A minibinder against a TlpA family disulfide reductase

The target is a TlpA family protein disulfide reductase from a Chitinophagales bacterium. Its site is mostly loops and nearby helices, combining hydrophobic side chains, exposed backbone and charged residues.

Target sequence: MVKYFLVISLFFSSEIFSQNFKKVPFDELEQFLASDNDTLYIVNFWATWCKPCLEEMPYFEQIGLEKKNEKVKVILVSVDTESRWEASLSPFITKRNVQSEVWSLYNKKPGDWIDRISPQWSGAIPGTLFMINGKKYFYEKEFTYEELIATIQSINQ

Starting binder, 94 residues: DVEDIIEMLAYNIYVLSRLIGWSDPKKQRKGNKYLKKLKKILEKIEKNPKNLLKDVKKFEKVLKKLAKILGKTFPKIIKSILNQIKDAVKKLKQ

Structure prediction before any mutation:
């Protein structure tokens, strides 16, 4: 019976320790998109309900691990709405042991932010933004690992 | 779960709205007719999800008609959206 106090503590601490993603106001996202440095940011837009997003996610995780000592940063930006953060997003990150940095946007009316990422983007996910040296490259597609590597090489030329 | 399906349907309705807006005026008129039907089905699901499988199947049927309008211009995007709905129907049958 006494051992079960730890289980109760874990239940309450799930809200305290469940902040395993960054809640990003849209203005903060815009400031990030305006950044200009020599780090290659690989910004992947996904959701917990998006099967092709989940199928490609291991390749982005692999890139983040393989290139951790290079100027390459993977950021996984979830489009799951606020009402799904505790019920879906946070548990997903823990259960799947997601290692890359995860963001989710406040006030996610798609029209407010999709055009700011790329006016040519339909909003369909998965979608991936590559940013380096003030340049942006957007791909509206599901990647294989080989395609992801080839794209990184093409951008780094 | 029900909320994940609602999230997926709502997001993809917005994507379809953008694709329609990028189309010529004839496709916009036809497309908006089906988009309105999709929105009404989602509203019904949000108000009363008791018939979720039946309503998601109705959504899929209407989406297939919209796909005939948009699918030549946006084949990959439309196929991806159709597959998401098909997978939701498959999960709900279990």
């Amino acid at each position: 019976m006494v051992k079960y106090f730890l289980v109760i503590s874990l239940f309450f601490s799930s809200e305290i320790f469940s902040q395993n993603f960054k809640k990003v106001p849209f203005d903060e996202l815009e400031q990030f998109l305006a950044s200009d440095n020599d780090t290659l940011y690989i910004v992947n837009f996904w959701a917990t309900w998006c099967k092709p997003c989940l199928e490609e996610m291991p390749y982005f995780e692999q890139i983040g691990l393989e290139k951790k000592n290079e100027k390459v940063k993977v950021i996984l930006v979830s489009v799951d709405t606020e009402s799904r953060w505790e019920a879906s997003l946070s548990p997903f990150i823990t259960k799947r042991n997601v290692q890359s940095e995860v963001w989710s946007l406040y006030n996610k009316k798609p029209g407010d932010w999709i055009d700011r990422i790329s006016p040519q983007w339909s909003g369909a996910i998965p979608g991936t933004l590559f940013m380096i040296n003030g340049k942006k490259y957007f791909y509206e597609k599901e990647f294989t690992y080989e395609e992801l590597i080839a794209t990184i090489q093409s951008i780094n030329q | 779960d029900v909320e994940d399906i609602i999230e997926m349907l709502a997001y993809n309705i917005y994507v379809l709205s953008r694709l329609i807006g990028w189309s010529d005026p004839k496709k916009q008129r036809k497309g908006n007719k089906y988009l309105k039907k999709l929105k009404k089905i989602l509203e019904k699901i949000e108000k009363n999800p008791k018939n979720l499988l039946k309503d998601v199947k109705k959504f899929e049927k209407v989406l297939k008609k919209l796909a005939k309008i948009l699918g030549k211009t946006f084949p990959k995007i439309i196929k991806s959206i159709l597959n998401q709905i098909k997978d939701a129907v498959k999960k709900l049958k279990q």

All structures, and every judgment of whether a swap changes binding, are computed rather than measured. The binder engages mainly through helix 1, with a little contact from helix 4. Each mutant is made from, and compared with, the best design so far.

We begin with R18S in helix 1. The arginine forms a salt bridge with target D115 and hydrogen-bonds to the backbone of target W121 and S122. The predicted binding verdict: greatly worsened. The binder adopts a different pose, with the serine against target A124, suggesting that the arginine's long polar reach helps position the helix.

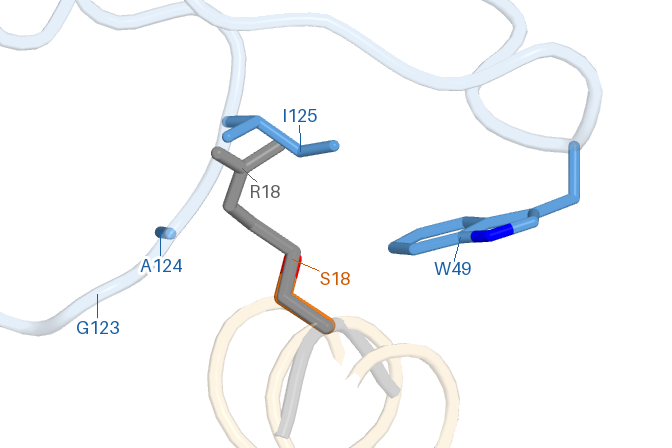
R18S near target W49 and A124, the old binder overlaid on the new pose, with the old side chain gray, the new orange and target residues blue. Each close-up shows one of several predicted models, with close polar atoms joined by dashes; the text counts only contacts that most of the models share.

Next come Y14N, R18A and S80I. Besides the arginine, these replace a tyrosine that lies on target P110, G111 and I114 and hydrogen-bonds to the G111 backbone, and a helix 4 serine grazing target P52 and I125. The combination is computed to be strongly destabilizing for binding. No reliable pose emerges, plausibly because ring packing and a salt bridge disappear together.

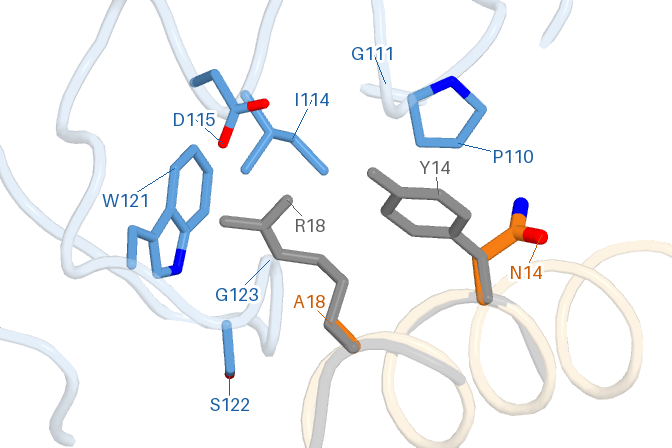
R18A and Y14N overlaid on the earlier pose, near target P110, I114 and D115.

Y11F removes the hydroxyl from a tyrosine that sits among target W49, V79, P110, G123 and I125 and hydrogen-bonds to the G123 backbone. This pushes predicted binding downward. Phenylalanine keeps most of the packing but loses P110 and the hydrogen bond, so a donor here probably matters.

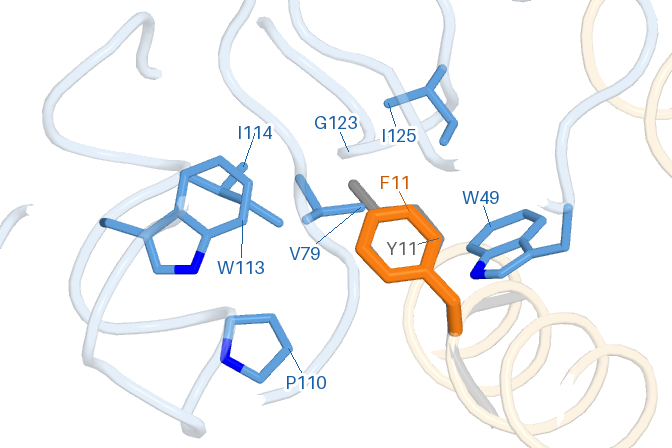
Y11F among target W49, V79, P110 and G123.

I77V shortens a helix 4 side chain resting against target E140. Modelled binding improves, and the swap is carried forward. The valine only brushes target S122, A124 and E140, and binder D87 loses its salt bridge to target K51. These contacts don't explain the gain.

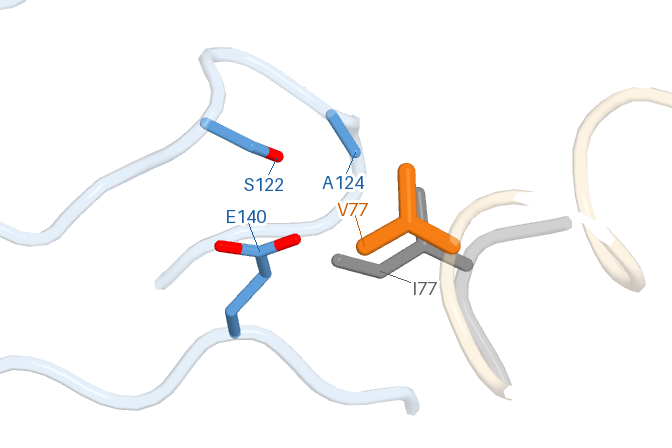
I77V beside target S122, A124 and E140.

E3Q, D4L and E7Q neutralize acids early in helix 1. All meet target R84, binder D4 through a salt bridge. D4 and E7 also touch target W49, and E7 hydrogen-bonds to target T81 at both side chain and backbone. The predicted effect is highly destabilizing for binding. The glutamines keep some contacts, but D4's salt bridge, the T81 backbone bond and close packing on W49 from these positions vanish, which likely accounts for it.

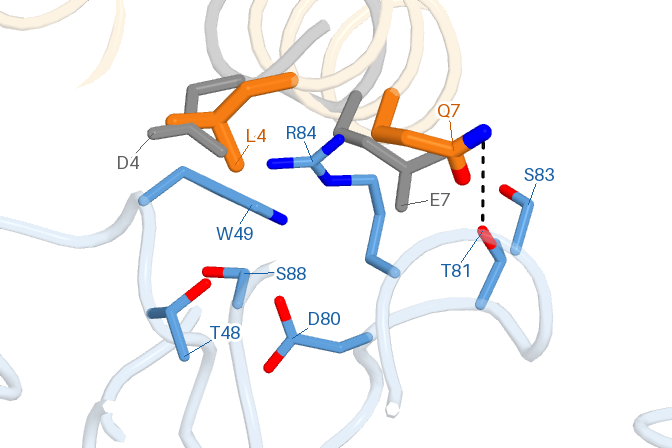
E7Q and D4L near target W49, T81 and R84.

E3Y, E7F and Y11F alter the residues that respectively lean on target R84, bond to target T81 and bond to target G123. Together they push computed binding far downward. The complex has no dependable pose, perhaps because neither phenylalanine can supply the old hydrogen bonds.

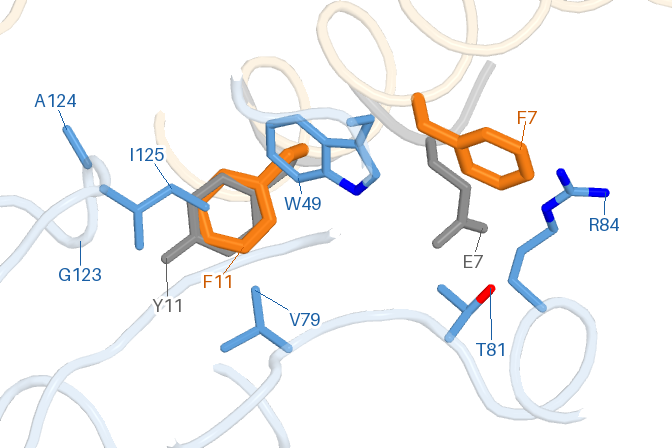
Y11F and E7F near target W49, T81 and G123.

Y14H, V15S and V77I change the ring on target P110, G111 and I114, the valine covering target S122 to A124, and the valine near target E140. Predicted binding is much worsened. Histidine hardly reaches its patch, serine hydrogen-bonds to the target A124 backbone, and isoleucine regains E140. Lost hydrophobic packing on helix 1 probably compounds the cost of undoing I77V.

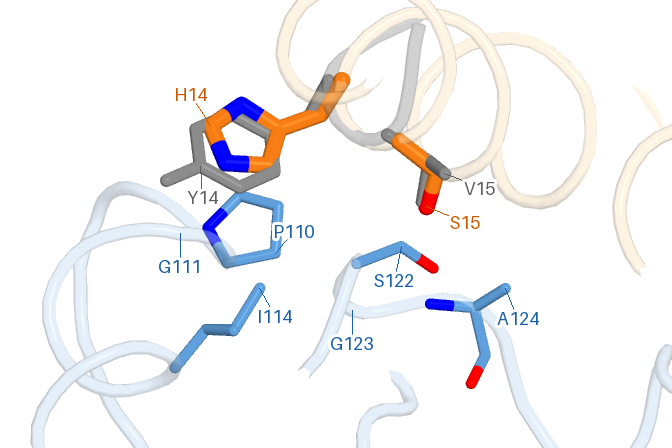
V15S and Y14H near target G111, I114 and A124.

E7Y, V15N and W22S span helix 1, replacing the glutamate on target T81, the valine on target S122 to A124 and a tryptophan lying along target Q120 to S122. The modelled verdict is severely destabilizing for binding. With no trustworthy pose, the contacts cannot tell us which swap matters most.

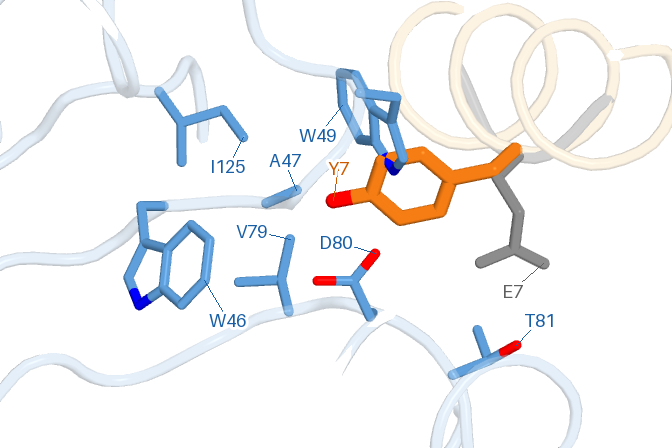
E7Y overlaid on the earlier pose, near target W49, D80 and T81.

D87S replaces a helix 4 aspartate that now only skims target K51. Basically, it pushes expected binding downward. Serine skims K51 too, while binder W22 loses contact with target Q120. A longer-range attraction to the lysine may be missing, though the contacts give no clear answer.

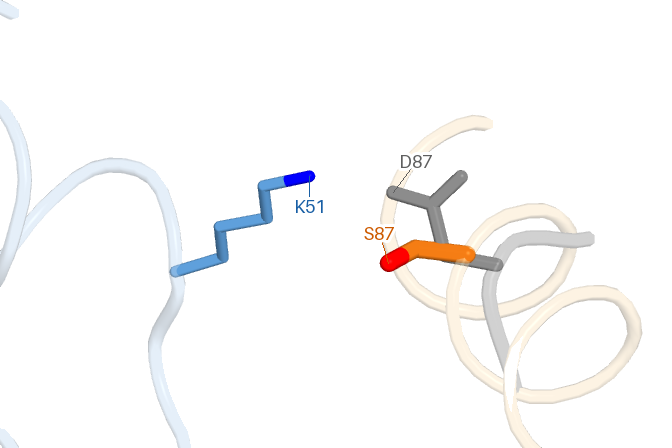
D87S beside target K51.

D1F, E3K and E7D change acids around target R84: binder D1 forms a salt bridge with it, while E3 and E7 rest against it. The computed verdict on binding: worsened. Phenylalanine finds no lasting partner, and lysine still touches R84. The shorter aspartate keeps its bonds to target T81, but leaves target W49 and sits near the like charge of target D80. Poorer electrostatics and packing may both contribute.

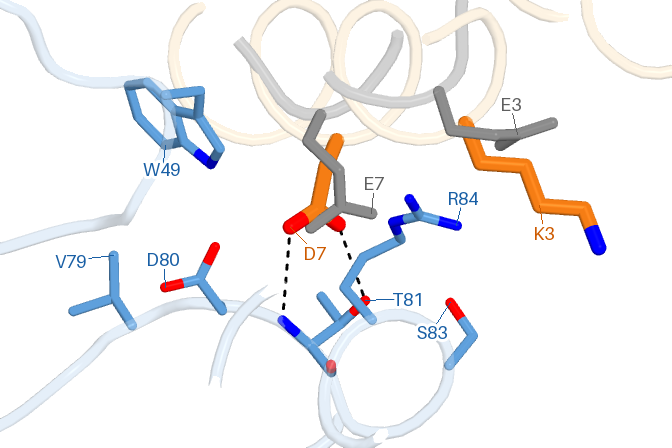
E7D and E3K near target D80, T81 and R84.

R18E reverses the charge of the residue linking target D115 to the backbone of target W121 and S122. It is predicted to destabilize binding greatly. No convincing pose is found; glutamate presumably repels D115, and it cannot donate hydrogen bonds as arginine does.

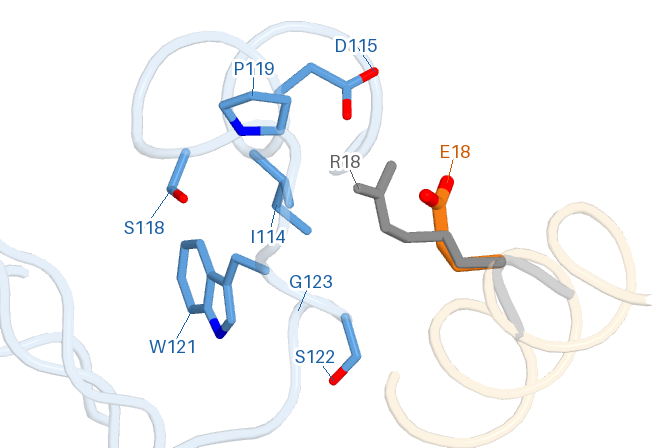
R18E overlaid on the earlier pose, near target D115, W121 and S122.

D1E, D4R and Y14S replace the aspartates paired with target R84 and the ring on target P110, G111 and I114. They send modelled binding sharply downward. Neither glutamate nor serine holds a steady contact, and the new arginine touches target W49 but puts positive charge beside R84. Repulsion and an uncovered hydrophobic patch are both plausible causes.

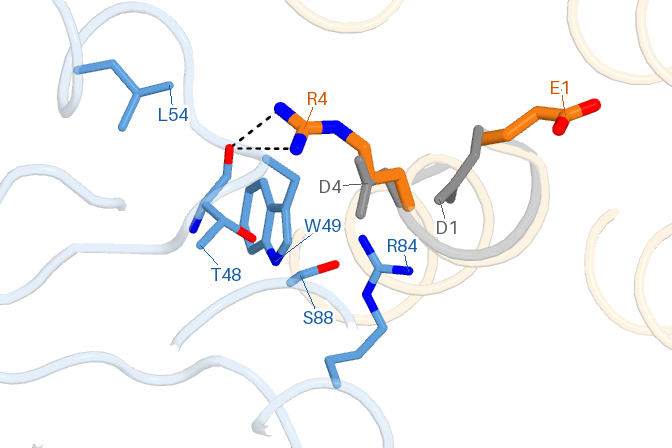
D4R and D1E near target W49 and R84.

Y11W, Y14F and E60N exchange the tyrosines bonded to the backbone of target G123 and G111, plus a helix 3 glutamate with no lasting target contact. Predicted binding improves, and all three swaps join I77V in the best design so far. Tryptophan keeps the G123 bond and the packing on target W49 and V79, giving up target I125 but reaching P110, W113 and I114. Phenylalanine preserves its patch without a hydrogen bond, and asparagine stays off the interface. The larger ring, still carrying a donor, is the likeliest explanation, but no mutant isolates it.

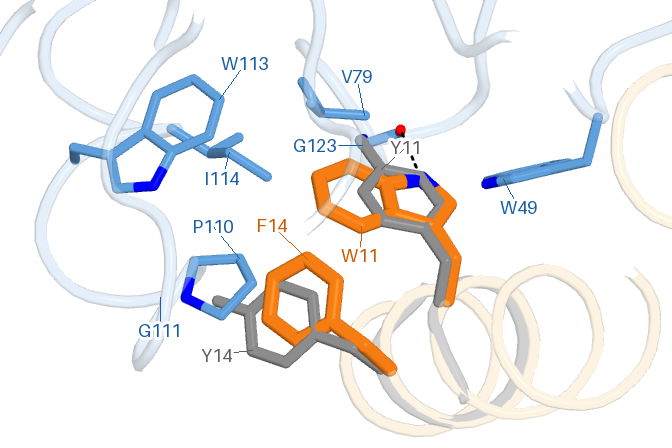
Y11W and Y14F among target W49, P110, W113, I114 and G123.

W11F, V77T and Q84N replace that tryptophan and helix 4 residues lightly touching target E140 and W49, respectively. The computed result is strongly destabilizing for binding. Threonine gains a hydrogen bond to E140 and asparagine remains marginal, but phenylalanine loses target P110, W113, I114 and the G123 bond. As with Y11F, a ring without a donor seems a poor fit.

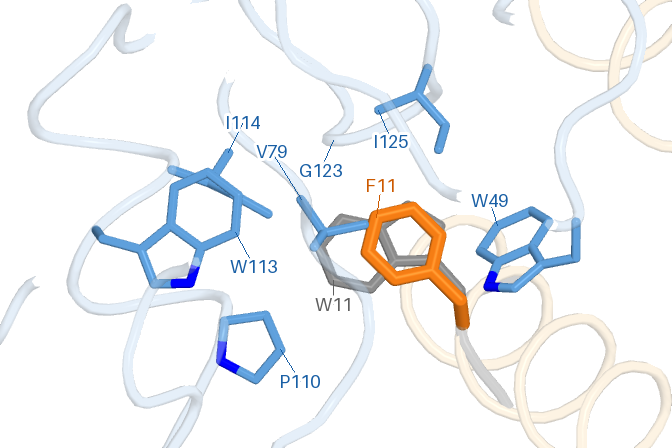
W11F among target W49, W113, I114 and G123.

E3R reverses the charge of a glutamate lying against target R84. It moves predicted binding essentially nowhere and is not kept. Arginine makes the same contact, suggesting that charge matters little at this position.

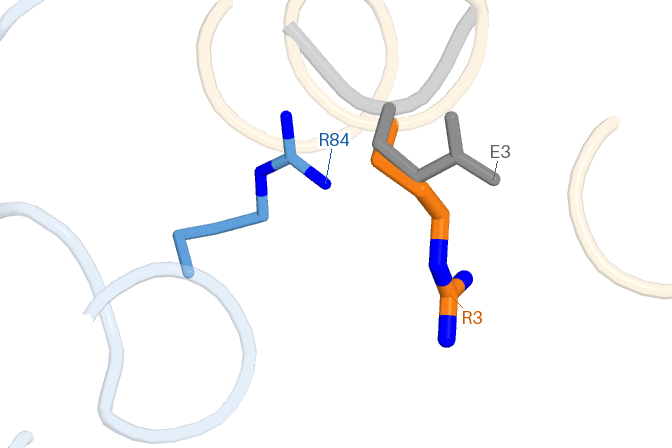
E3R beside target R84.

M8F, F14N and R18I replace the methionine on target W49, the ring on target P110, G111 and I114, and the arginine paired with target D115. Modelled binding is greatly worsened. The binder cannot be placed with confidence. Losing the ring and arginine together probably suffices, so M8F cannot be judged.

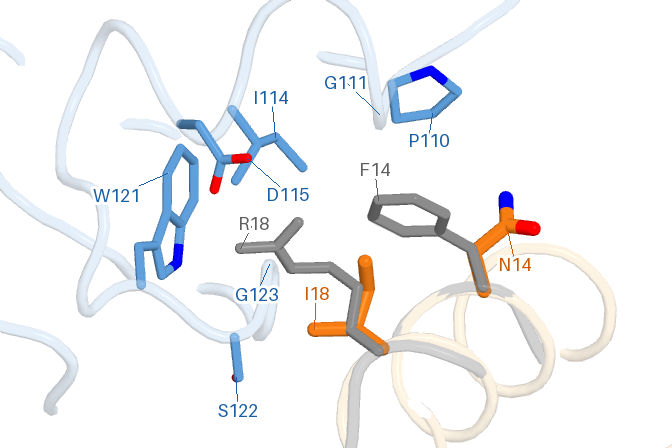
R18I and F14N overlaid on the earlier pose, near target P110, I114 and D115.

The best design overall carries Y11W, Y14F, E60N and I77V. It is predicted to bind far better than the start, with a confidently modelled interface.

Final sequence: DVEDIIEMLAWNIFVLSRLIGWSDPKKQRKGNKYLKKLKKILEKIEKNPKNLLKDVKKFNKVLKKLAKILGKTFPKVIKSILNQIKDAVKKLKQ

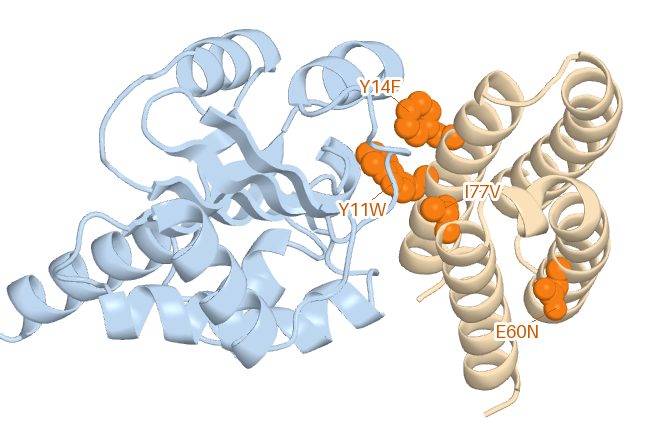
The final complex, target pale blue and binder pale orange, with the side chains of Y11W, Y14F, E60N and I77V as orange spheres.

For this target, the predictions favor a helix with an aromatic middle and charged anchors on either side. Binder position 11 suits a large ring that can donate a hydrogen bond to the target G123 backbone, with tryptophan in the best design. Position 14 appears to need a hydrophobic ring over target P110 and I114, though not a hydroxyl. Binder M8, V15 and W22 add packing, although none is tested alone.

On one side, the models favor arginine at binder position 18, facing target D115 and the neighboring backbone. On the other, combined swaps point to aspartates at positions 1 and 4 for target R84, and glutamate at 7 for target T81. Position 3 tolerates either charge, while helix 4 does better with valine than isoleucine at 77, and aspartate than serine at 87. The changes to avoid, by these predictions, are shortening or reversing the charge of binder R18, removing the donor at 11, putting small polar residues at 14 or 15, and stripping away the acids that pair with target R84.